# Substitutions in a minibinder against tRNA(Ile)-lysidine synthase

The target is tRNA(Ile)-lysidine synthase from Flavobacteriaceae.

Target sequence: MVSNLYRIHIDFLKIEIYGFLKHRVVNQSSSFLLKKTDKIVEKPLSLVFENVIAYTSNTAQTIFVDADLLEYPLKIRPWQSGDVFYPIGLNQKKKVSKFFKDEKLSIFEKEDQWLLVSGEKIVWIIGRRADNRFRVTSKTVNILKITLK

Starting binder: QSLLDKGLDIYKNYKDELAEYPQLSTKKEQIKFVVEFINVKYDGDLDDDEMNELVDEVEERYDEEEAEEEEANQ

Folding the sequences together gives this model.
Amino acid sequence: MVSNLYRIHIDFLKIEIYGFLKHRVVNQSSSFLLKKTDKIVEKPLSLVFENVIAYTSNTAQTIFVDADLLEYPLKIRPWQSGDVFYPIGLNQKKKVSKFFKDEKLSIFEKEDQWLLVSGEKIVWIIGRRADNRFRVTSKTVNILKITLK
Amino acid sequence: QSLLDKGLDIYKNYKDELAEYPQLSTKKEQIKFVVEFINVKYDGDLDDDEMNELVDEVEERYDEEEAEEEEANQ
Repeated sequence: MVSNLYRIHIDFLKIEIYGFLKHRVVNQSSSFLLKKTDKIVEKPLSLVFENVIAYTSNTAQTIFVDADLLEYPLKIRPWQSGDVFYPIGLNQKKKVSKFFKDEKLSIFEKEDQWLLVSGEKIVWIIGRRADNRFRVTSKTVNILKITLK
Repeated sequence: QSLLDKGLDIYKNYKDELAEYPQLSTKKEQIKFVVEFINVKYDGDLDDDEMNELVDEVEERYDEEEAEEEEANQ
């Protein structure tokens, strides 16, 4: 463009408000229930569940959990104010809102964030961080691999 | 700036646009939307009771300012 940096003033607050409005008004959030037999899920996002005999370190797209700790139906739902979980790798409870702040999520990322839930417990901030309570340990018999596609 | 001040400013600037949506046809619904937005954007982590209190405070403050402006314009 020009030799100097050119700044374009954008009302980011207005963009954020309209994005939030569209998300809340047009794309109403809902829960999706998963039965134990549901191995391939396409809505609200693409998940694959696979029983495996070996596991590796979790990644953003793939986690391994102790299948026997899960209570079905599982739920996929948006996060809510007041949600708490126990991040894998930490020995303490954290509010999901605090996790978002520490990870510097935009409001768009927060509104698009899905949780995998078992009973009342968060299993996975999907695509970001697993909960420690469901981790594979030496006592785990049945390992479930969960992949975000 | 407090969550009350942020909520009031946003409601004042956007109320007419929010009112165009049938899901937000009342002042209370519009203010509730604004408070929900503020709570998420600024990591407020308010529970339902605190959210409802903030909604009431924004509405009360807005009504007071509107009444003052009407008196000033007479």

All structures and binding effects described here are predicted by computation, and none is measured.

## p.Leu18Trp and p.Val40Ala

Problem: What happens when binder Leu18, in helix 1, grows to tryptophan and Val40, in helix 2, shrinks to alanine?

Solution: Predicted binding is greatly reduced, and the starting design remains the incumbent. Leu18 only grazes target Leu21, whereas Val40 nestles against target Phe20, Trp79, Ile107 and Lys110. Alanine may underfill that site, but the variant has no reliable pose, and either substitution could be responsible.

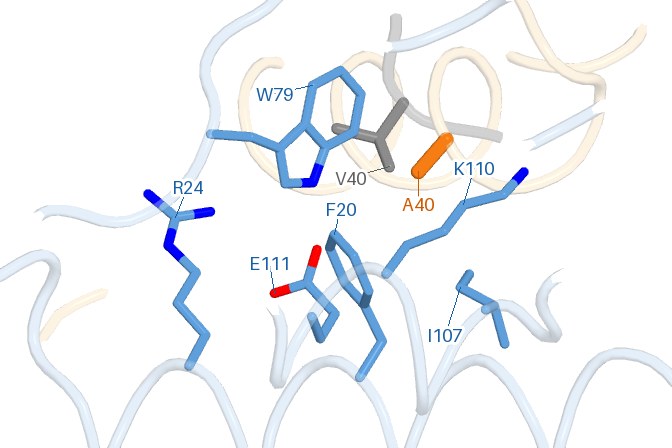
Binder p.Val40Ala near target Phe20, Trp79, Ile107 and Lys110, with the old side chain gray, the new orange and target residues blue. Only one of the repeated predictions is pictured each time, with dashes for its possible hydrogen bonds; the text goes by what most predictions agree on, which may be fewer bonds.

## p.Glu36Trp and p.Asp45Ser

Problem: How does the binder fare with tryptophan at 36 in helix 2 and serine at loop position 45?

Solution: The modelled interaction gets much weaker. In the incumbent, Glu36 lies against target Phe20 and pairs with Arg24, while Asp45 pairs with target Lys95 and hydrogen-bonds to Ser97. Both charges disappear and bulk is added at 36, but no dependable structure shows which matters.

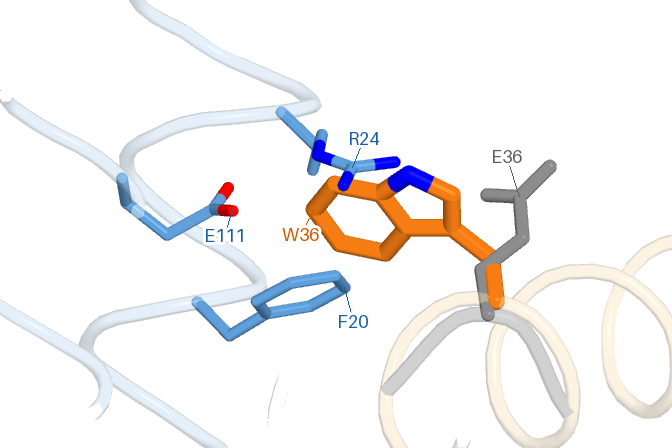
Binder p.Glu36Trp by target Phe20 and Arg24, overlaid on the earlier pose.

## p.Lys41Arg and p.Asp45Gln

Problem: What follows from arginine at 41 in helix 2 together with glutamine at 45?

Solution: Predicted binding falls sharply. Lys41 rests on target Leu13 and forms a salt bridge with Glu16. Arginine keeps the positive charge, while glutamine cannot reproduce Asp45's salt bridge to target Lys95. The variant's placement is uncertain, leaving the cause open.

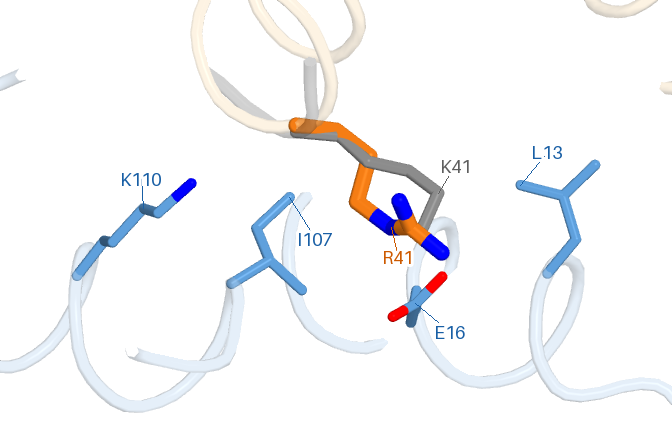
Binder p.Lys41Arg by target Leu13 and Glu16, overlaid on the earlier pose.

## p.Lys41Trp

Problem: What does tryptophan at binder position 41 do by itself?

Solution: It greatly weakens the modelled interaction, and no convincing complex forms. A rigid, neutral ring probably suits this site poorly, since it can neither pair with target Glu16 nor bend along Leu13 as lysine does.

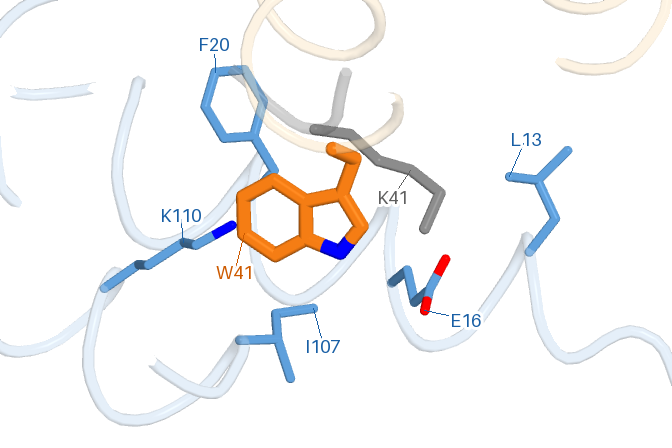
Binder p.Lys41Trp near target Leu13, Glu16 and Ile107.

## p.Tyr21Met and p.Glu36Gln

Problem: What is the effect of methionine at loop position 21 with glutamine at 36?

Solution: Predicted binding is reduced. The variant gives up the ring that meets target Leu21 and the charge that attracts target Arg24. Flexible methionine may make a poorer packing surface than tyrosine, though the pose is too uncertain to tell.

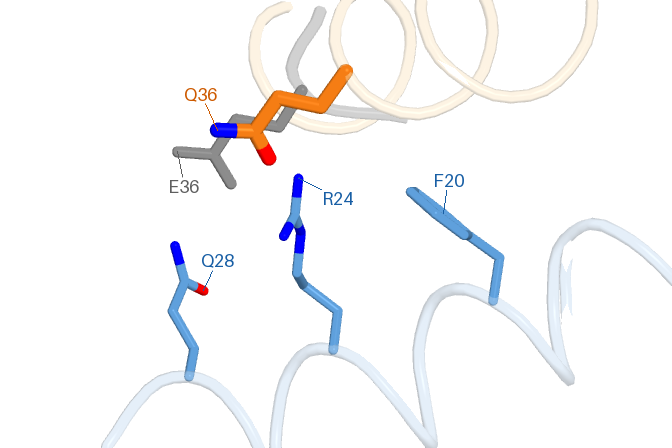
Binder p.Glu36Gln near target Phe20 and Arg24.

## p.Leu24Ile

Problem: Does it matter whether binder loop position 24 holds leucine or its isomer, isoleucine?

Solution: Predicted binding is improved, and this variant becomes the incumbent. Leu24 hardly reaches target Leu21, but Ile24 sits against target Val25. Binder Tyr21 also gains target Val26, and binder Phe33 gains Val25. Branching nearer the backbone may settle the loop on this hydrophobic patch. The improvement comes despite binder Glu36 losing its salt bridge to target Arg24.

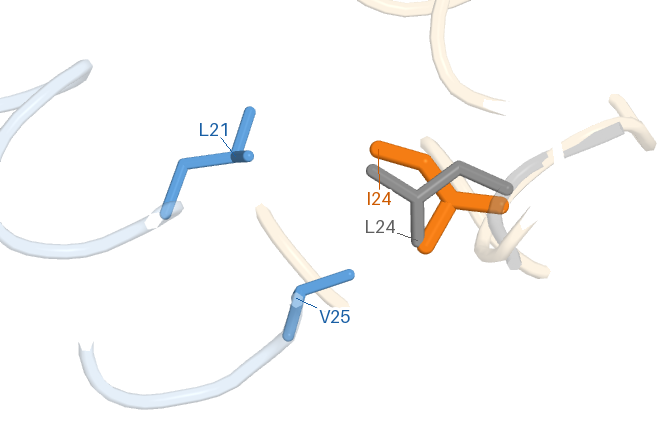
Binder p.Leu24Ile near target Leu21 and Val25.

## p.Glu17Thr and p.Lys41Arg

Problem: How does threonine at 17 in helix 1 combine with arginine at 41?

Solution: The modelled interaction gets stronger, so both are carried forward. Glu17 only brushes target Lys14 and Tyr18 in the incumbent, whereas compact Thr17 lies against Tyr18. Arg41 keeps the salt bridge to target Glu16 and shifts its packing from Leu13 to Glu16 and Ile107. Binder Leu18 also engages target Leu21. Arginine is thus acceptable here, suggesting that its earlier setback involved p.Asp45Gln or the different background.

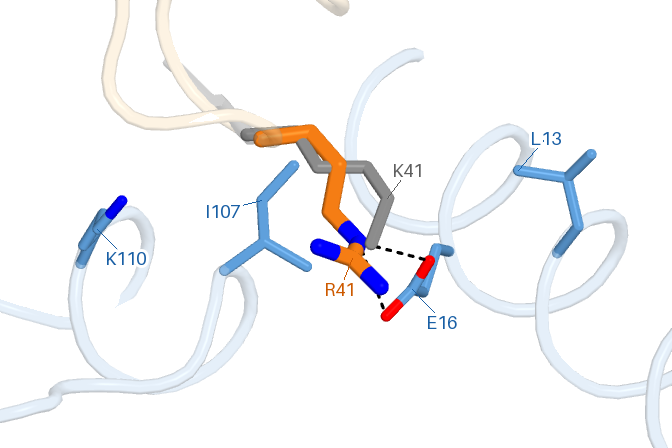
Binder p.Lys41Arg near target Leu13, Glu16 and Ile107.

## p.Tyr14Ala and p.Gln23Tyr

Problem: What comes of removing a ring at 14 in helix 1 and adding one at loop position 23?

Solution: A large drop in predicted binding follows, with no trustworthy pose. Tyr14 covers target Lys14 and Ile17, and Gln23 touches target Val25. Alanine may leave a gap at the first site, or tyrosine may crowd the second.

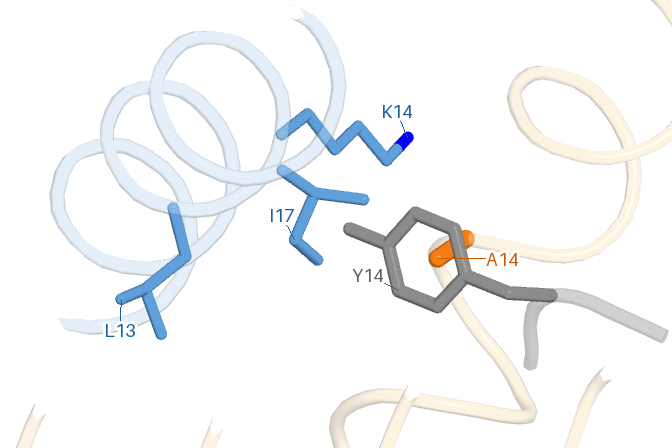
Binder p.Tyr14Ala near target Leu13, Lys14 and Ile17.

## p.Ile24Leu and p.Val40Asp

Problem: What if binder position 24 returns to leucine while Val40 becomes aspartate?

Solution: The modelled interaction is far weaker, and the binder has no clear placement. The reversal undoes a favorable substitution that reaches target Val25. Aspartate probably adds a penalty of its own, because burying a charge among target Phe20, Trp79 and Ile107 is costly even with Lys110 nearby.

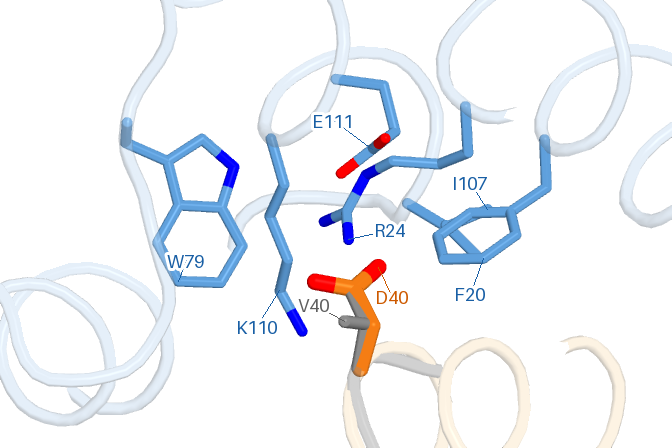
Binder p.Val40Asp by target Phe20, Trp79, Ile107 and Lys110, overlaid on the earlier pose.

## p.Tyr21Phe and p.Arg41Met

Problem: How does the binder respond to phenylalanine at 21 and methionine at 41?

Solution: Predicted binding is greatly reduced. Tyr21 spans target Leu21, Val25 and Val26, and phenylalanine retains its ring. Methionine, like tryptophan before it, cannot form a salt bridge with target Glu16. That makes position 41 the likelier cause, although no reliable structure confirms it.

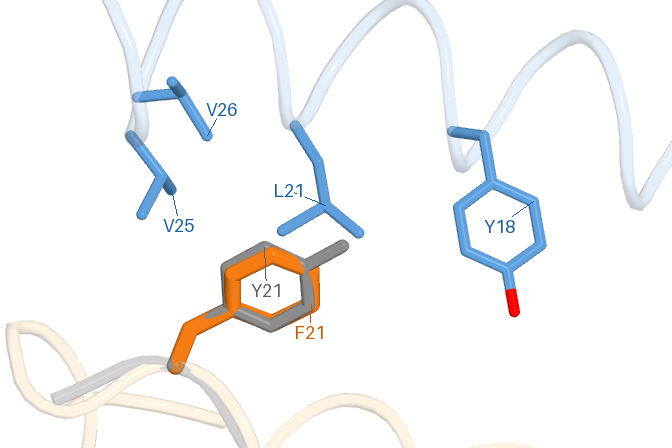
Binder p.Tyr21Phe by target Leu21, Val25 and Val26, overlaid on the earlier pose.

## p.Glu36Ala and p.Phe37Tyr

Problem: What do alanine at 36 and tyrosine at 37, neighbors in helix 2, do together?

Solution: They weaken the modelled interaction severely, leaving no credible pose. Phe37 is surrounded by target Leu13, Glu16, Ile17, Phe20 and Ile107, a largely nonpolar site that may not accommodate a hydroxyl. Alanine also removes most of the side chain that Glu36 lays against target Phe20.

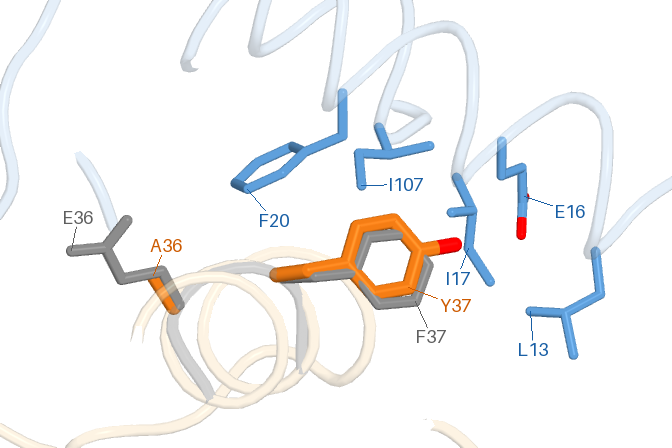
Binder p.Phe37Tyr and p.Glu36Ala by target Leu13, Ile17 and Phe20, overlaid on the earlier pose.

## p.Tyr14Phe and p.Gly44Ala

Problem: What results from phenylalanine at 14 and alanine at loop position 44?

Solution: Predicted binding is improved, giving a new incumbent. Phe14 keeps tyrosine's contacts with target Lys14 and Ile17 and adds Ile10 and Leu13, perhaps because a ring without a hydroxyl fits nonpolar neighbors better. Binder Asp9 and Asn13 gain hydrogen bonds to target Tyr6, though binder Ile24 loses target Val25. Neither Gly44 nor Ala44 makes a lasting target contact, but alanine could contribute by stiffening the loop.

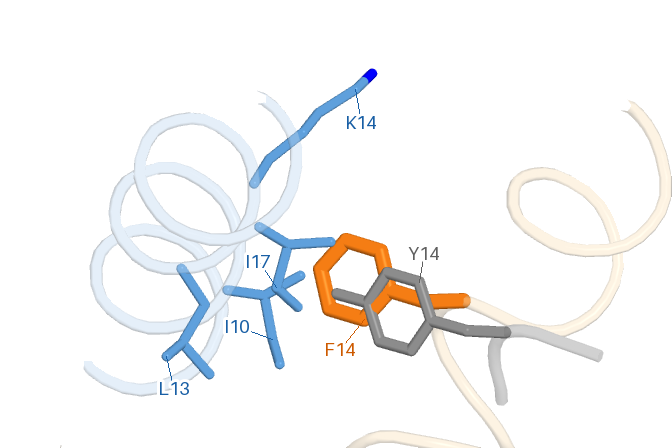
Binder p.Tyr14Phe near target Ile10, Leu13, Lys14 and Ile17.

## p.Val40Lys and p.Ala44Ile

Problem: What happens with lysine at binder position 40 and isoleucine at 44?

Solution: Predicted binding drops steeply, and the complex is poorly defined. Lysine brings a long, positive side chain to valine's hydrophobic site beside target Lys110, plausibly causing crowding and repulsion. Ala44 has no stable target contact to lose, though isoleucine might strain the loop.

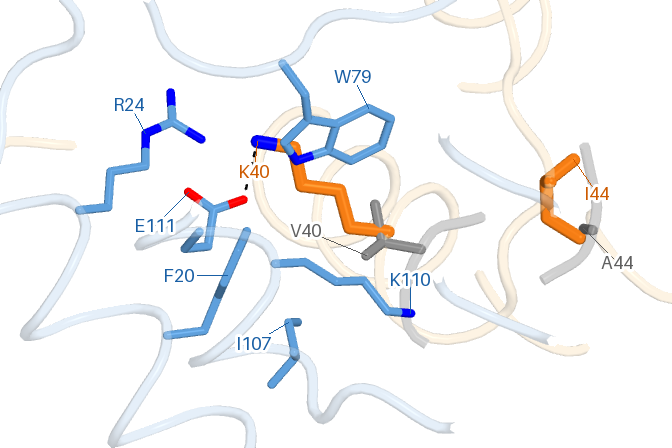
Binder p.Val40Lys and p.Ala44Ile, with target Phe20, Trp79, Ile107 and Lys110.

## p.Leu18Met and p.Glu36Tyr

Problem: How do methionine at 18 and tyrosine at 36 affect the binder?

Solution: The modelled interaction becomes much weaker. In the incumbent, Leu18 meets target Leu21 and Glu36 meets target Phe20. Methionine may pack more loosely, or a ring at 36 may be too bulky, but the uncertain pose cannot distinguish these explanations.

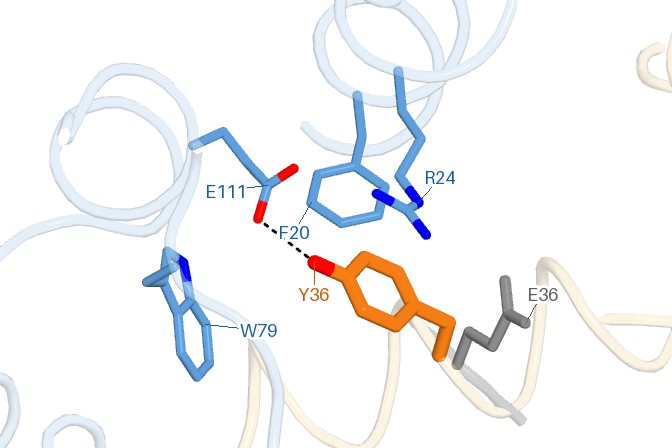
Binder p.Glu36Tyr near target Phe20, Arg24 and Trp79.

## p.Asp9His and p.Phe37Leu

Problem: What is the outcome of histidine at 9 in helix 1 with leucine at 37?

Solution: Predicted binding suffers a large reduction, and no dependable arrangement emerges. Histidine may disrupt Asp9's hydrogen bond to target Tyr6. Leucine remains hydrophobic but may be too small to fill Phe37's place among target Leu13, Ile17, Phe20 and Ile107.

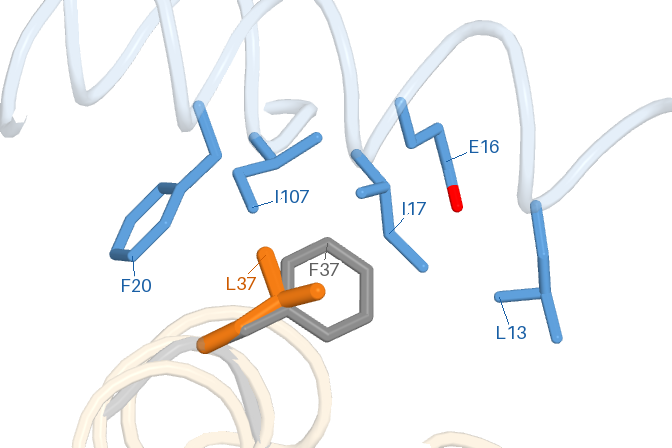
Binder p.Phe37Leu by target Leu13, Ile17, Phe20 and Ile107, overlaid on the earlier pose.

## p.Ile38Val and p.Asp45Ile

Problem: How does valine at 38 in helix 2 work alongside isoleucine at 45?

Solution: The modelled interaction strengthens, and both substitutions join the incumbent. Position 38 has no persistent target contact before or after. Ile45 trades aspartate's salt bridge to target Lys95 for packing against Ser97 and Lys98. The salt bridge is therefore dispensable here, and isoleucine may offer a nonpolar surface that the earlier serine and glutamine lack.

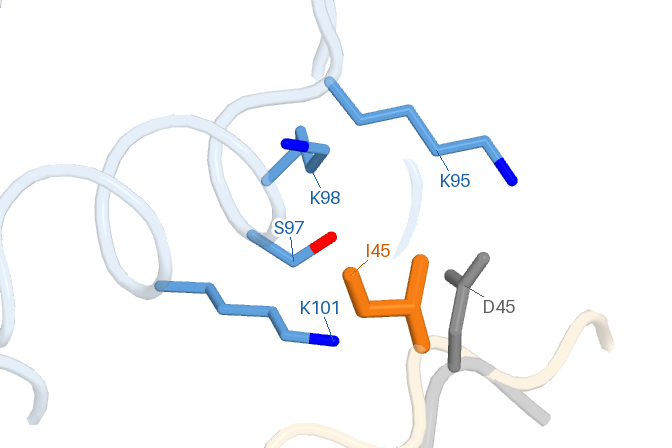
Binder p.Asp45Ile near target Lys95, Ser97 and Lys98.

## p.Phe33Trp and p.Leu46Ile

Problem: What follows from tryptophan at 33 in helix 2 and isoleucine at loop position 46?

Solution: Predicted binding is far weaker. Phe33 contacts target Ile17, Phe20, Leu21 and Val25, whereas Trp33 reaches only Arg24 and Val25, suggesting that the larger ring cannot occupy the same hollow. Ile46 also loses leucine's faint contact with target Ser81.

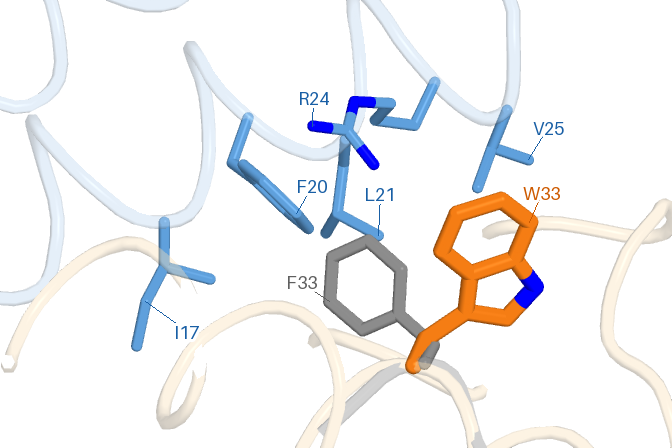
Binder p.Phe33Trp near target Ile17, Phe20, Leu21, Arg24 and Val25.

## p.Phe33Ile and p.Glu36Gln

Problem: What if binder position 33 takes isoleucine while 36 takes glutamine?

Solution: The modelled interaction weakens greatly, so the incumbent stays. Ile33 retains target Phe20 and Val25 but loses Ile17 and Leu21. Gln36 still touches target Phe20 and adds a hydrogen bond to Arg24, while binder Glu20 gains one to target Tyr18. These polar gains apparently cannot offset the lost hydrophobic packing.

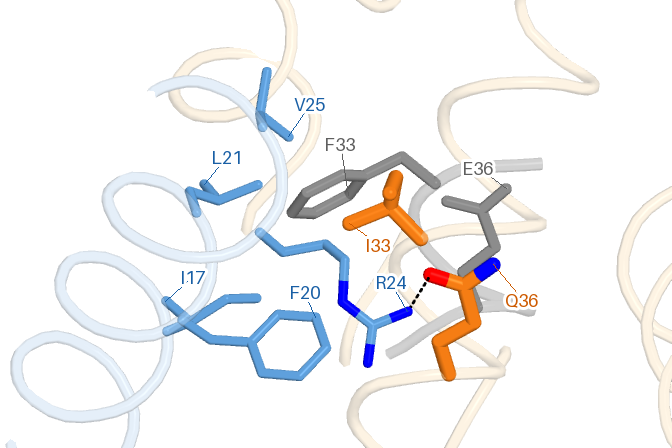
Binder p.Phe33Ile and p.Glu36Gln near target Ile17, Phe20, Leu21, Arg24 and Val25.

## What the target wants from a binder

The best design carries p.Tyr14Phe, p.Glu17Thr, p.Leu24Ile, p.Ile38Val, p.Lys41Arg, p.Gly44Ala and p.Asp45Ile. Its predicted binding is greatly improved over the start, and its interface is modelled with confidence.

Final binder: QSLLDKGLDIYKNFKDTLAEYPQISTKKEQIKFVVEFVNVRYDAILDDDEMNELVDEVEERYDEEEAEEEEANQ

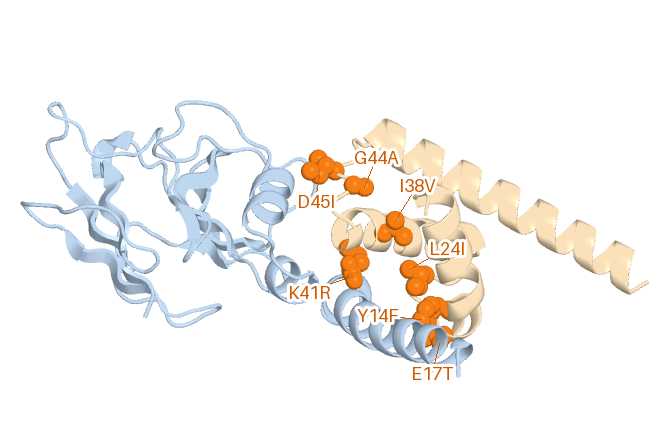
The final complex, with the target pale blue, the binder pale orange and side chains that differ from the start as orange spheres.

The predictions favor closely fitted hydrophobic side chains along the target surface from Ile10 to Val26. Binder Phe14, Phe33 and Phe37 supply the central rings, flanked by Ile10, Thr17, Leu18 and Tyr21, with isoleucine preferred to leucine at 24. Small, branched Val40 suits the site beside target Trp79 and Ile107.

At the edges, the models favor a positive residue at binder position 41 facing target Glu16, and nonpolar Ile45 against target Ser97 and Lys98. The best design also keeps Glu36 on target Phe20, pairs Asp43 with target Lys110 and hydrogen-bonds Asn13 to target Tyr6.

The predictions argue against resizing Phe33 or Phe37, shrinking or charging Val40, removing the ring at 14, putting a ring at 36, and neutralizing position 41. Apart from p.Leu24Ile and p.Lys41Trp, these preferences are inferred from paired substitutions, so each individual contribution remains uncertain.